A nanobody against a bacterial WYL domain-containing protein

The target is a bacterial WYL domain-containing protein: MNQELLDAVKNRQVICFYYESLHREVEPHVYGVNAKGEEELWGYQTAGQSKSGRVPCWRLFEVSLVENLYLAGRTFPGPRPGFPGNRPPLDTILAEV

Starting nanobody, numbered sequentially along its chain: QVQLVESGGGLVQAGGSLRLSCAASGFTVSLQIMAWYRQAPGKEREWVAAINPGDGSTRYADSVKGRFTISRDNAKNTVYLQMNSLKPEDTAVYYCNVFLEVTRGEYDLYWGQGTQVTVSA

Co-folded model of the target and the binder:
Amino acid sequence: MNQELLDAVKNRQVICFYYESLHREVEPHVYGVNAKGEEELWGYQTAGQSKSGRVPCWRLFEVSLVENLYLAGRTFPGPRPGFPGNRPPLDTILAEV
Amino acid sequence: QVQLVESGGGLVQAGGSLRLSCAASGFTVSLQIMAWYRQAPGKEREWVAAINPGDGSTRYADSVKGRFTISRDNAKNTVYLQMNSLKPEDTAVYYCNVFLEVTRGEYDLYWGQGTQVTVSA
Repeated sequence: MNQELLDAVKNRQVICFYYESLHREVEPHVYGVNAKGEEELWGYQTAGQSKSGRVPCWRLFEVSLVENLYLAGRTFPGPRPGFPGNRPPLDTILAEV
Repeated sequence: QVQLVESGGGLVQAGGSLRLSCAASGFTVSLQIMAWYRQAPGKEREWVAAINPGDGSTRYADSVKGRFTISRDNAKNTVYLQMNSLKPEDTAVYYCNVFLEVTRGEYDLYWGQGTQVTVSA
């Protein structure tokens, strides 16, 4: 369990991290565990890079592959409109905005 | 090239039925979480229904439970929304969407262009 990520979701703090060597700026909305026991971050990527080139975009990230996570130093107001009900199923919700 | 094309919308009287289709290309619908959303005039887009990969288990928004059914046809690579007992408040543009893996453990959200459903009193 990543405590910094859990706190960022609960406190609506924007986070930055590297994923597949690309810098990501994300509004973290859900932190949870799937049926395979893998920790996942569901968030809205507002800035940085992506393999698809699509930014901003709703994204799911496997937390074990998140590197160098830090707080961006600002908050976001709350769940974005259209916060989707079709995110991959999570067996356990650790934090949700 | 990922593409989602919704169809089957139209004008229908309250109490009537419509079946929407979401034809997909560039990925296999049975391997992905597929969902329907709708957006009424002046409102935010809202989730309606989802179907899981594999076993095809389904989830619905409370406002449509018992009236709407999401399903898929794997041979046609198409997802459906059967809408029964339609009400004027179901009037909206209906969109399908999918999460697709773009790299290891990372998934992006894709949308179709939408199809209009209008339910008259």

All structures and shifts in binding described here are computed, and none has been confirmed by measurement.

1. With R59A, V102H and D108S, the nanobody is predicted to bind far more loosely than the starting design, which remains the incumbent. Its D108, in CDR3, forms salt bridges with target R54 and R59 and a hydrogen bond with target S52, against which binder V102 also rests. The nanobody's own R59 has no steady partner. The variant cannot be placed reliably, but the lost charge at 108 is a plausible cause.

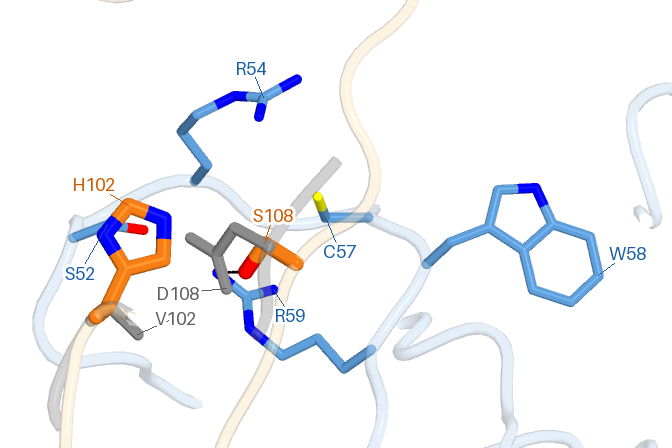
D108S and V102H near target S52, R54 and R59, with old side chains gray, new ones orange and target residues blue. Each close-up shows one of several predicted models, with close polar atoms joined by dashes; the description keeps to bonds found in a majority of the models.

2. If the binder takes V102P, R104Y and Y107F, it is expected to bind less strongly. In the incumbent, the backbones of R104 and Y107 hydrogen-bond to target Y19 and L60, respectively. Such bonds could survive new side chains, though a nearby proline might distort the loop that presents them. No dependable model is available to check this.

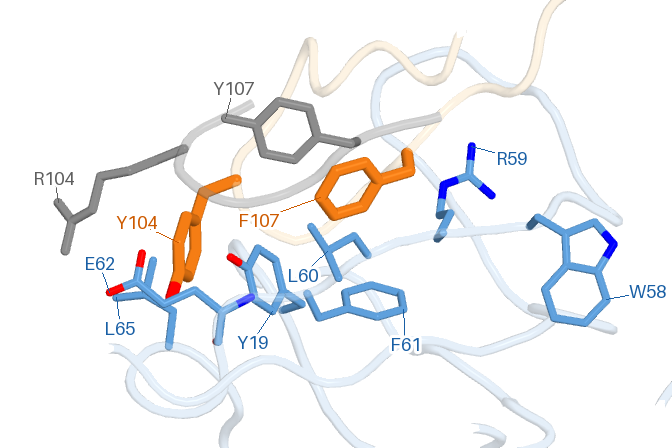
Y107F and R104Y, laid onto the earlier pose, near target Y19, L60 and L65.

3. The changes F99L, R104P and L109Q are expected to weaken the complex greatly. Binder F99 and L109 lie against target W42 and W58, respectively, while binder R104 touches target L65. Proline restricts the backbone and removes its amide hydrogen, which may disturb the bond to target Y19. The variant's position is uncertain, and the changes cannot be judged separately.

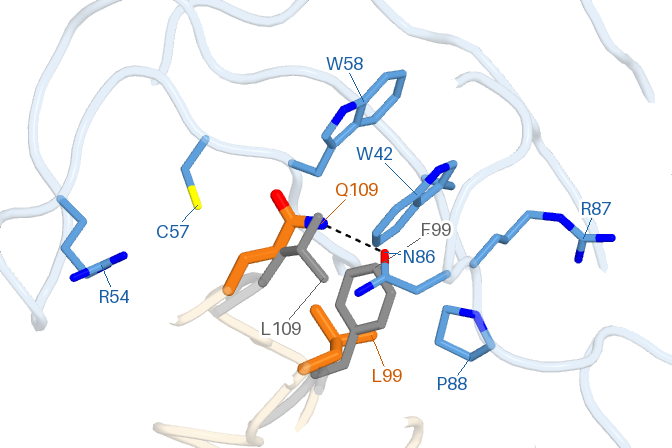
L109Q and F99L beside target W42, W58 and N86.

4. Once N97Q, G105M and E106Q are made, the predicted grip is far looser. Binder N97 has no lasting contact, but the G105 backbone hydrogen-bonds to target Y19 and E62, and binder E106 pairs with target R24 and R59. No clear pose emerges. Methionine may crowd a close backbone approach, while glutamine keeps the size of glutamate but cannot form its salt bridges.

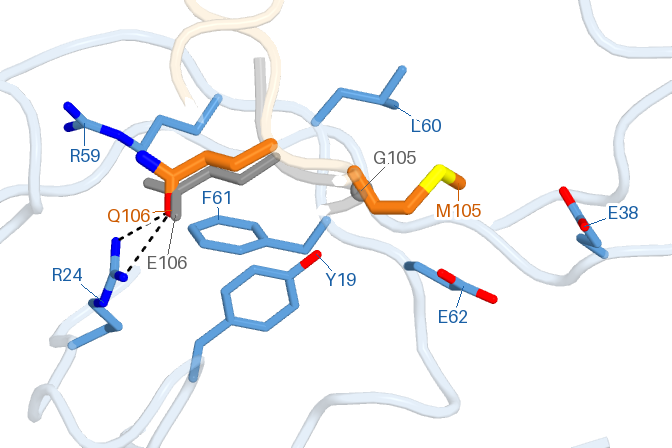
E106Q and G105M among target Y19, R24, R59 and E62.

5. The prediction for I33H, A35Y and F99L is stronger binding, and this variant becomes the incumbent. Binder L99 keeps the contact with target W42 and adds P88. In CDR1, Y35 reaches target P89, which alanine did not, while H33 gives up a glancing touch on target P88. In the framework, W111 gains target N86 and Y37 loses target P84. Better nonpolar packing around the target's P88 and P89 may explain the gain.

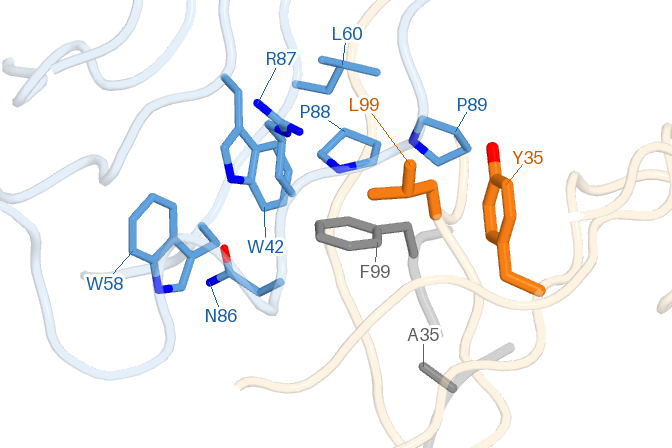
F99L and A35Y beside target W42, P88 and P89.

6. The binder bearing V102D, D108E and Y110W is predicted to hold the target far worse than the new incumbent. Binder V102 only grazes target K51 and S52, whereas Y110 both lies against target R54 and hydrogen-bonds to it. Tryptophan may not reproduce that arrangement. Position 108 keeps its charge, and without a trustworthy pose the cause stays open.

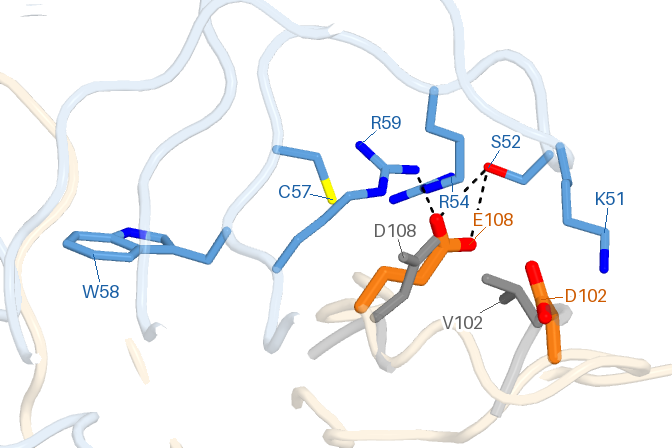
D108E and V102D near target K51, S52, R54 and R59.

7. With G105S, D108N and Y110F, computed binding is far looser, and the variant has no well-defined placement. Each change looks modest, yet asparagine removes the charge facing target R54 and R59, phenylalanine lacks the hydroxyl that may bond to that same R54, and serine adds a side chain where the binder's backbone meets the target.

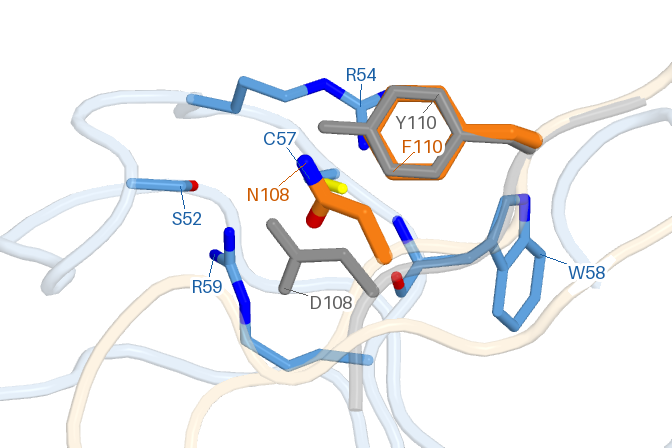
D108N and Y110F, laid onto the earlier pose, near target S52, R54 and R59.

8. If Y35R, L99Y and E106T are introduced, the binder is expected to bind much less strongly. The incumbent's E106 lies along target Y19 and F61 while pairing with target R24 and R59. Short, neutral threonine probably serves neither role well. The other changes alter the packing at target W42, P88 and P89, and the model is too uncertain to divide the blame.

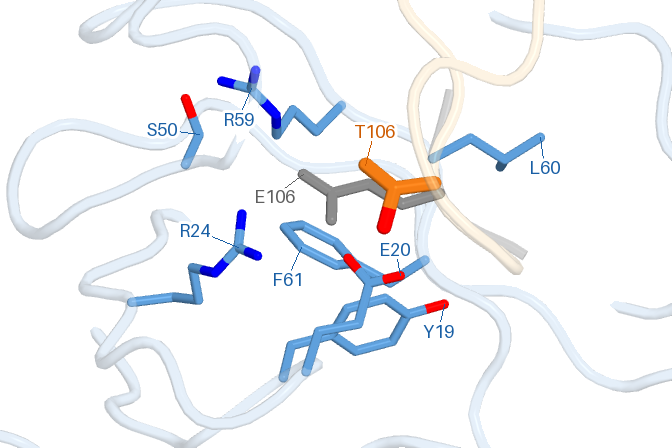
E106T among target Y19, R24, R59 and F61.

9. Together, L99W, Y107F and D108Q are expected to weaken the complex sharply. Glutamine forfeits the salt bridges to target R54 and R59, and tryptophan may be too large for the space leucine occupies by target W42 and P88. Both explanations rest on the incumbent's structure, since the variant's is unresolved.

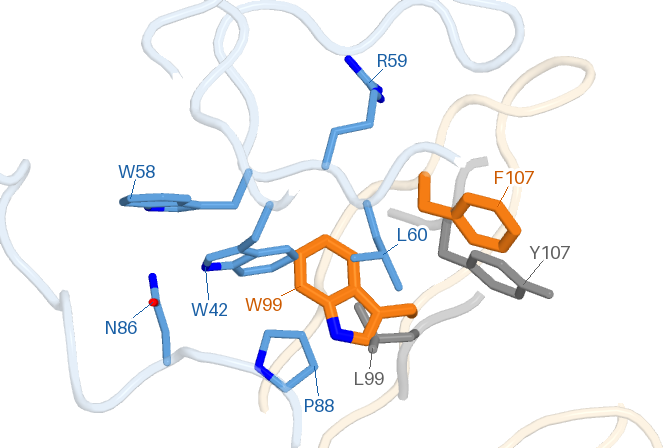
L99W and Y107F, laid onto the earlier pose, beside target W42, L60 and P88.

10. Once T103K, R104W and D108S are made, the modelled grip is far looser. Binder T103 sits against target E20 and K51, where a lysine would meet both opposite and like charge, and binder R104 rests on target L65. No reliable pose results, but removal of the acid at 108 again accompanies a large loss.

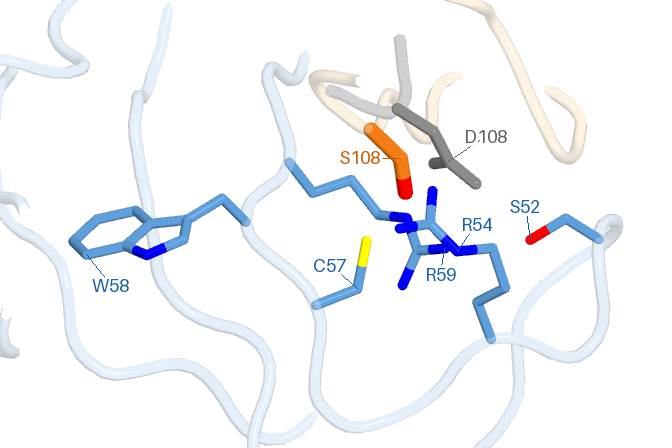
D108S, laid onto the earlier pose, near target S52, R54 and R59.

11. The prediction for Y35R, L99Y and L109I is much weaker binding. Binder R35 only brushes target P88 and P89, and Y99 retains target W42 but loses P88. Binder I109 also retains W42, without leucine's contact with target W58 or its backbone bond to target R54. Binder V102 gains target S52, but D108 and W111 lose their packing against target C57 and N86. The loss seems to reflect a generally poorer fit.

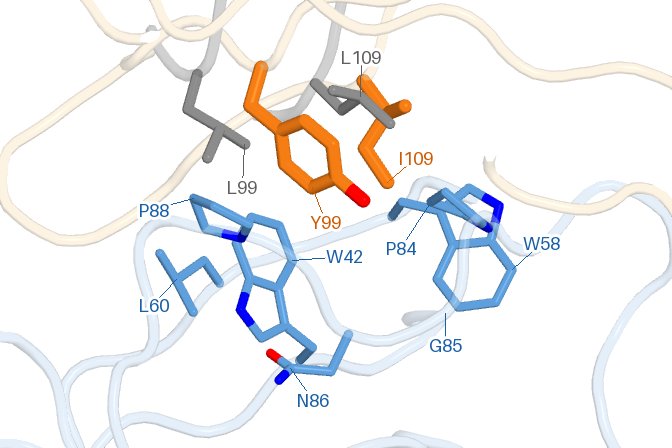
L109I and L99Y beside target W42, W58 and P88.

12. The binder bearing T103I, L109F and Y110N is computed to hold far worse, with no dependable placement. Isoleucine puts a nonpolar group beside the target's charged E20 and K51, phenylalanine may crowd target W42 and W58, and asparagine removes the ring lying against target R54. Any of these could contribute.

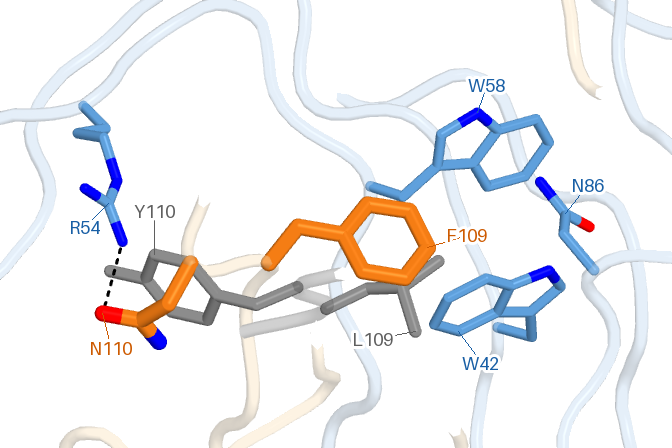
L109F and Y110N near target W42, R54 and W58.

13. With H33I, D108E and L109Q, the nanobody is predicted to bind far more tightly and becomes the incumbent. Binder E108 preserves the bonds to target S52, R54 and R59, and its longer side chain now lies against both arginines. Binder Q109 stays on target W42, trading contacts with W58 and R54 for a hydrogen bond to the target's N86 backbone. Position 33 remains without a partner. Binder T103 gains target Y19, while E106 loses its packing against target R59. The new contacts at 108 and 109 probably drive the gain, although each change appeared in a losing combination (steps 6 and 3), so a poor combination need not condemn its parts.

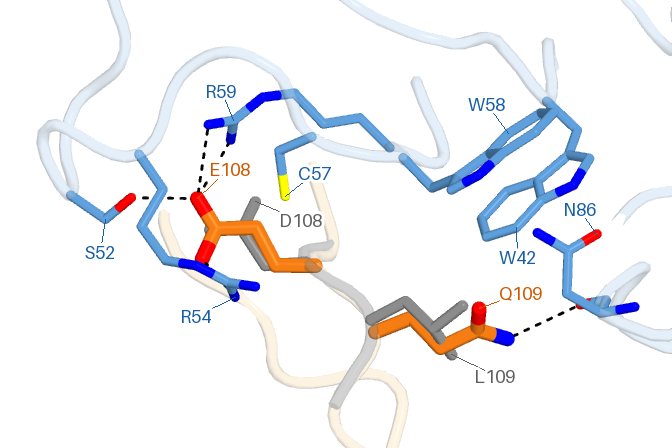
D108E and L109Q among target W42, S52, R54, R59 and N86.

14. If the binder takes R104V, G105F and E108Q, it is expected to bind much less strongly. Valine cannot keep the salt bridge that the incumbent's R104 makes with target E20, nor glutamine those with target R54 and R59. A ring at 105 may also obstruct the backbone bonds there, though the variant cannot be positioned with confidence.

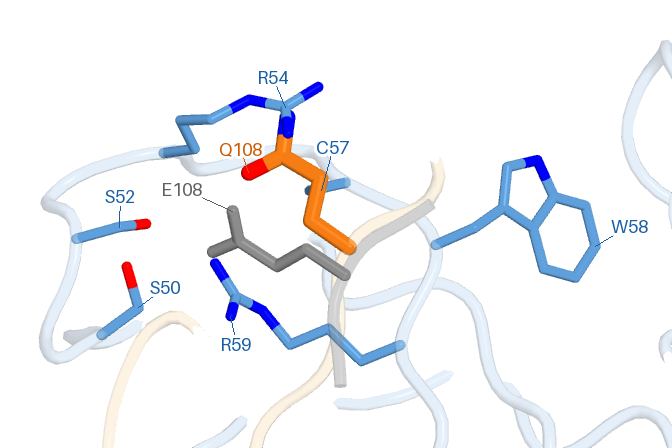
E108Q, laid onto the earlier pose, near target S52, R54 and R59.

15. The changes T103N, G105S and Y107P are expected to weaken the complex greatly. Binder N103 merely grazes target K51. Binder S105 still engages target Y19 but loses the backbone bond to target E62, and neighboring R104 loses its own bond to Y19. Binder P107 keeps its packing and backbone bond with target L60. The loop appears to slip out of alignment around 103 to 105, even with both acids retained.

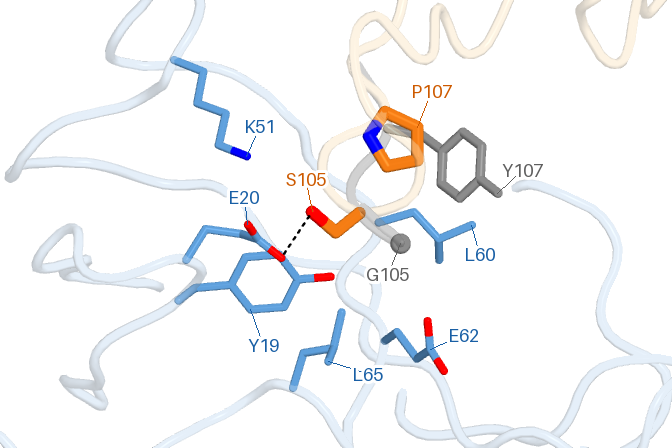
G105S and Y107P beside target Y19, L60 and E62.

16. Once Q32N, Y35A and T103S are made, the predicted grip is tighter, and all three changes are carried forward. Binder position 32 has no steady contact before or after, A35 gives up target P89, and S103 keeps only target K51. Binder L99 also loses target P88. In return, framework E44 meets target P84, and binder E106 again lies against target R59. Smaller side chains may let the binder settle differently, but the contacts do not clearly explain the gain.

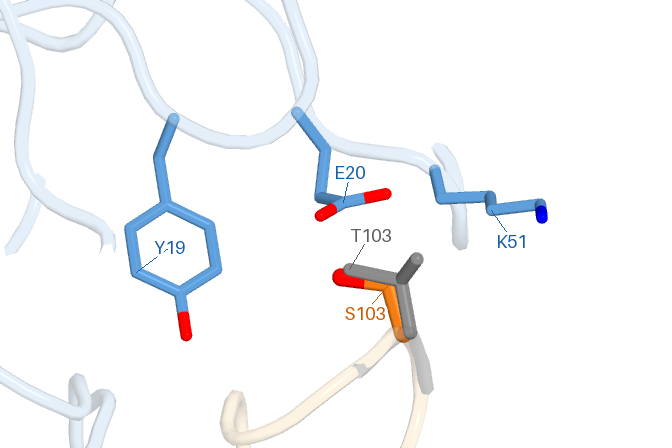
T103S beside target Y19, E20 and K51.

17. The prediction for R59Y, E106F and Q109T is much weaker binding. The nanobody's own R59, in CDR2, now hydrogen-bonds to the backbone of target P89 and pairs with target D91. Tyrosine removes that charge, phenylalanine removes the acid facing target R24 and R59, and threonine may fall short of target N86. Lost polar pairing is a likely cause, though the pose is uncertain.

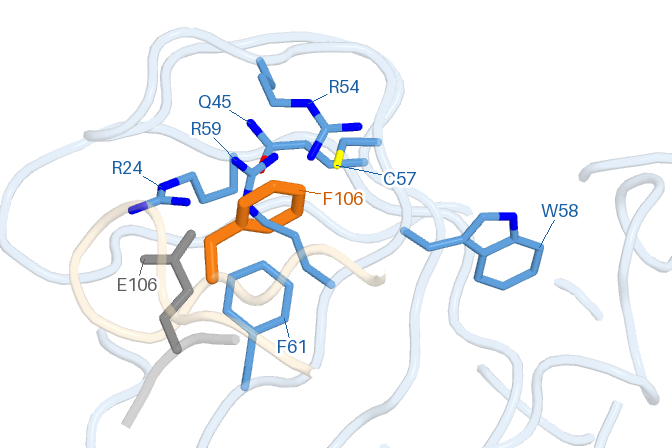
E106F, laid onto the earlier pose, near target R24, R59 and F61.

18. The binder bearing R104G, E108S and Q109A is predicted to hold far worse than the incumbent. It adopts a different pose, in which G104 only brushes target R59 and neither S108 nor A109 has a steady partner. Trimming these side chains probably removes the anchors at target R54, R59 and N86 that keep CDR3 in place.

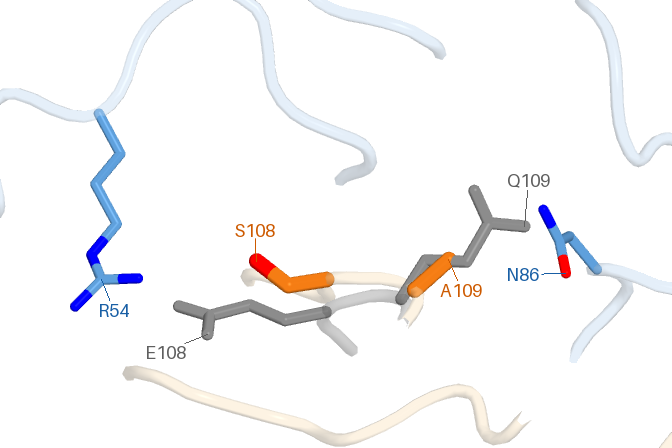
E108S and Q109A near target R54 and N86, with the old binder laid onto the new pose.

The best design comes from step 16 and is predicted to bind far more strongly than the start, with a confidently modelled interface. It carries Q32N, F99L, T103S, D108E and L109Q, positions 33 and 35 having reverted.

Final sequence: QVQLVESGGGLVQAGGSLRLSCAASGFTVSLNIMAWYRQAPGKEREWVAAINPGDGSTRYADSVKGRFTISRDNAKNTVYLQMNSLKPEDTAVYYCNVLLEVSRGEYEQYWGQGTQVTVSA

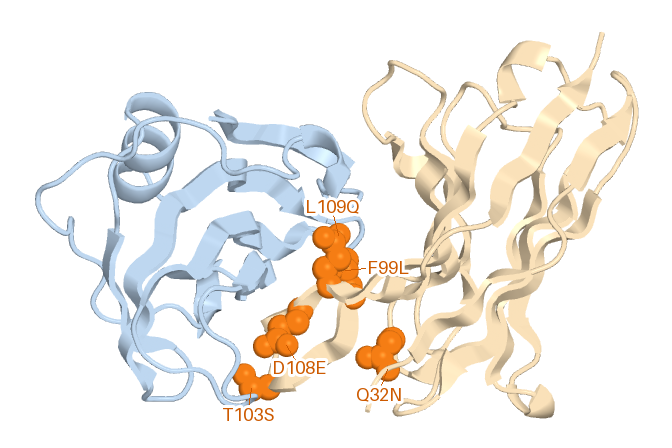
The final complex, with the target pale blue, the binder pale orange and side chains that differ from the start as orange spheres.

Because every step combines changes, the preferences of single positions are inferred. Above all, the predictions favor acids at binder positions 106 and 108, facing target R24, R54 and R59, with glutamate at both in the best design. They also favor a CDR3 backbone that bonds to target Y19, E62 and L60 through binder R104, G105 and Y107, with glycine allowing the close approach.

Around this core, the favored binder has leucine at 99 against target W42, glutamine at 109 reaching target N86, tyrosine at 110 against target R54, and a small hydroxyl side chain at 103 beside target K51. Its framework residues Y37, E44, R45, W47 and W111 cover the target stretch from P84 to P89, and its R59 supplies a positive charge for target D91. The predictions disfavor combinations that neutralize either acid, add a side chain at 105, put proline at 102, 104 or 107, or place tyrosine or tryptophan at 99.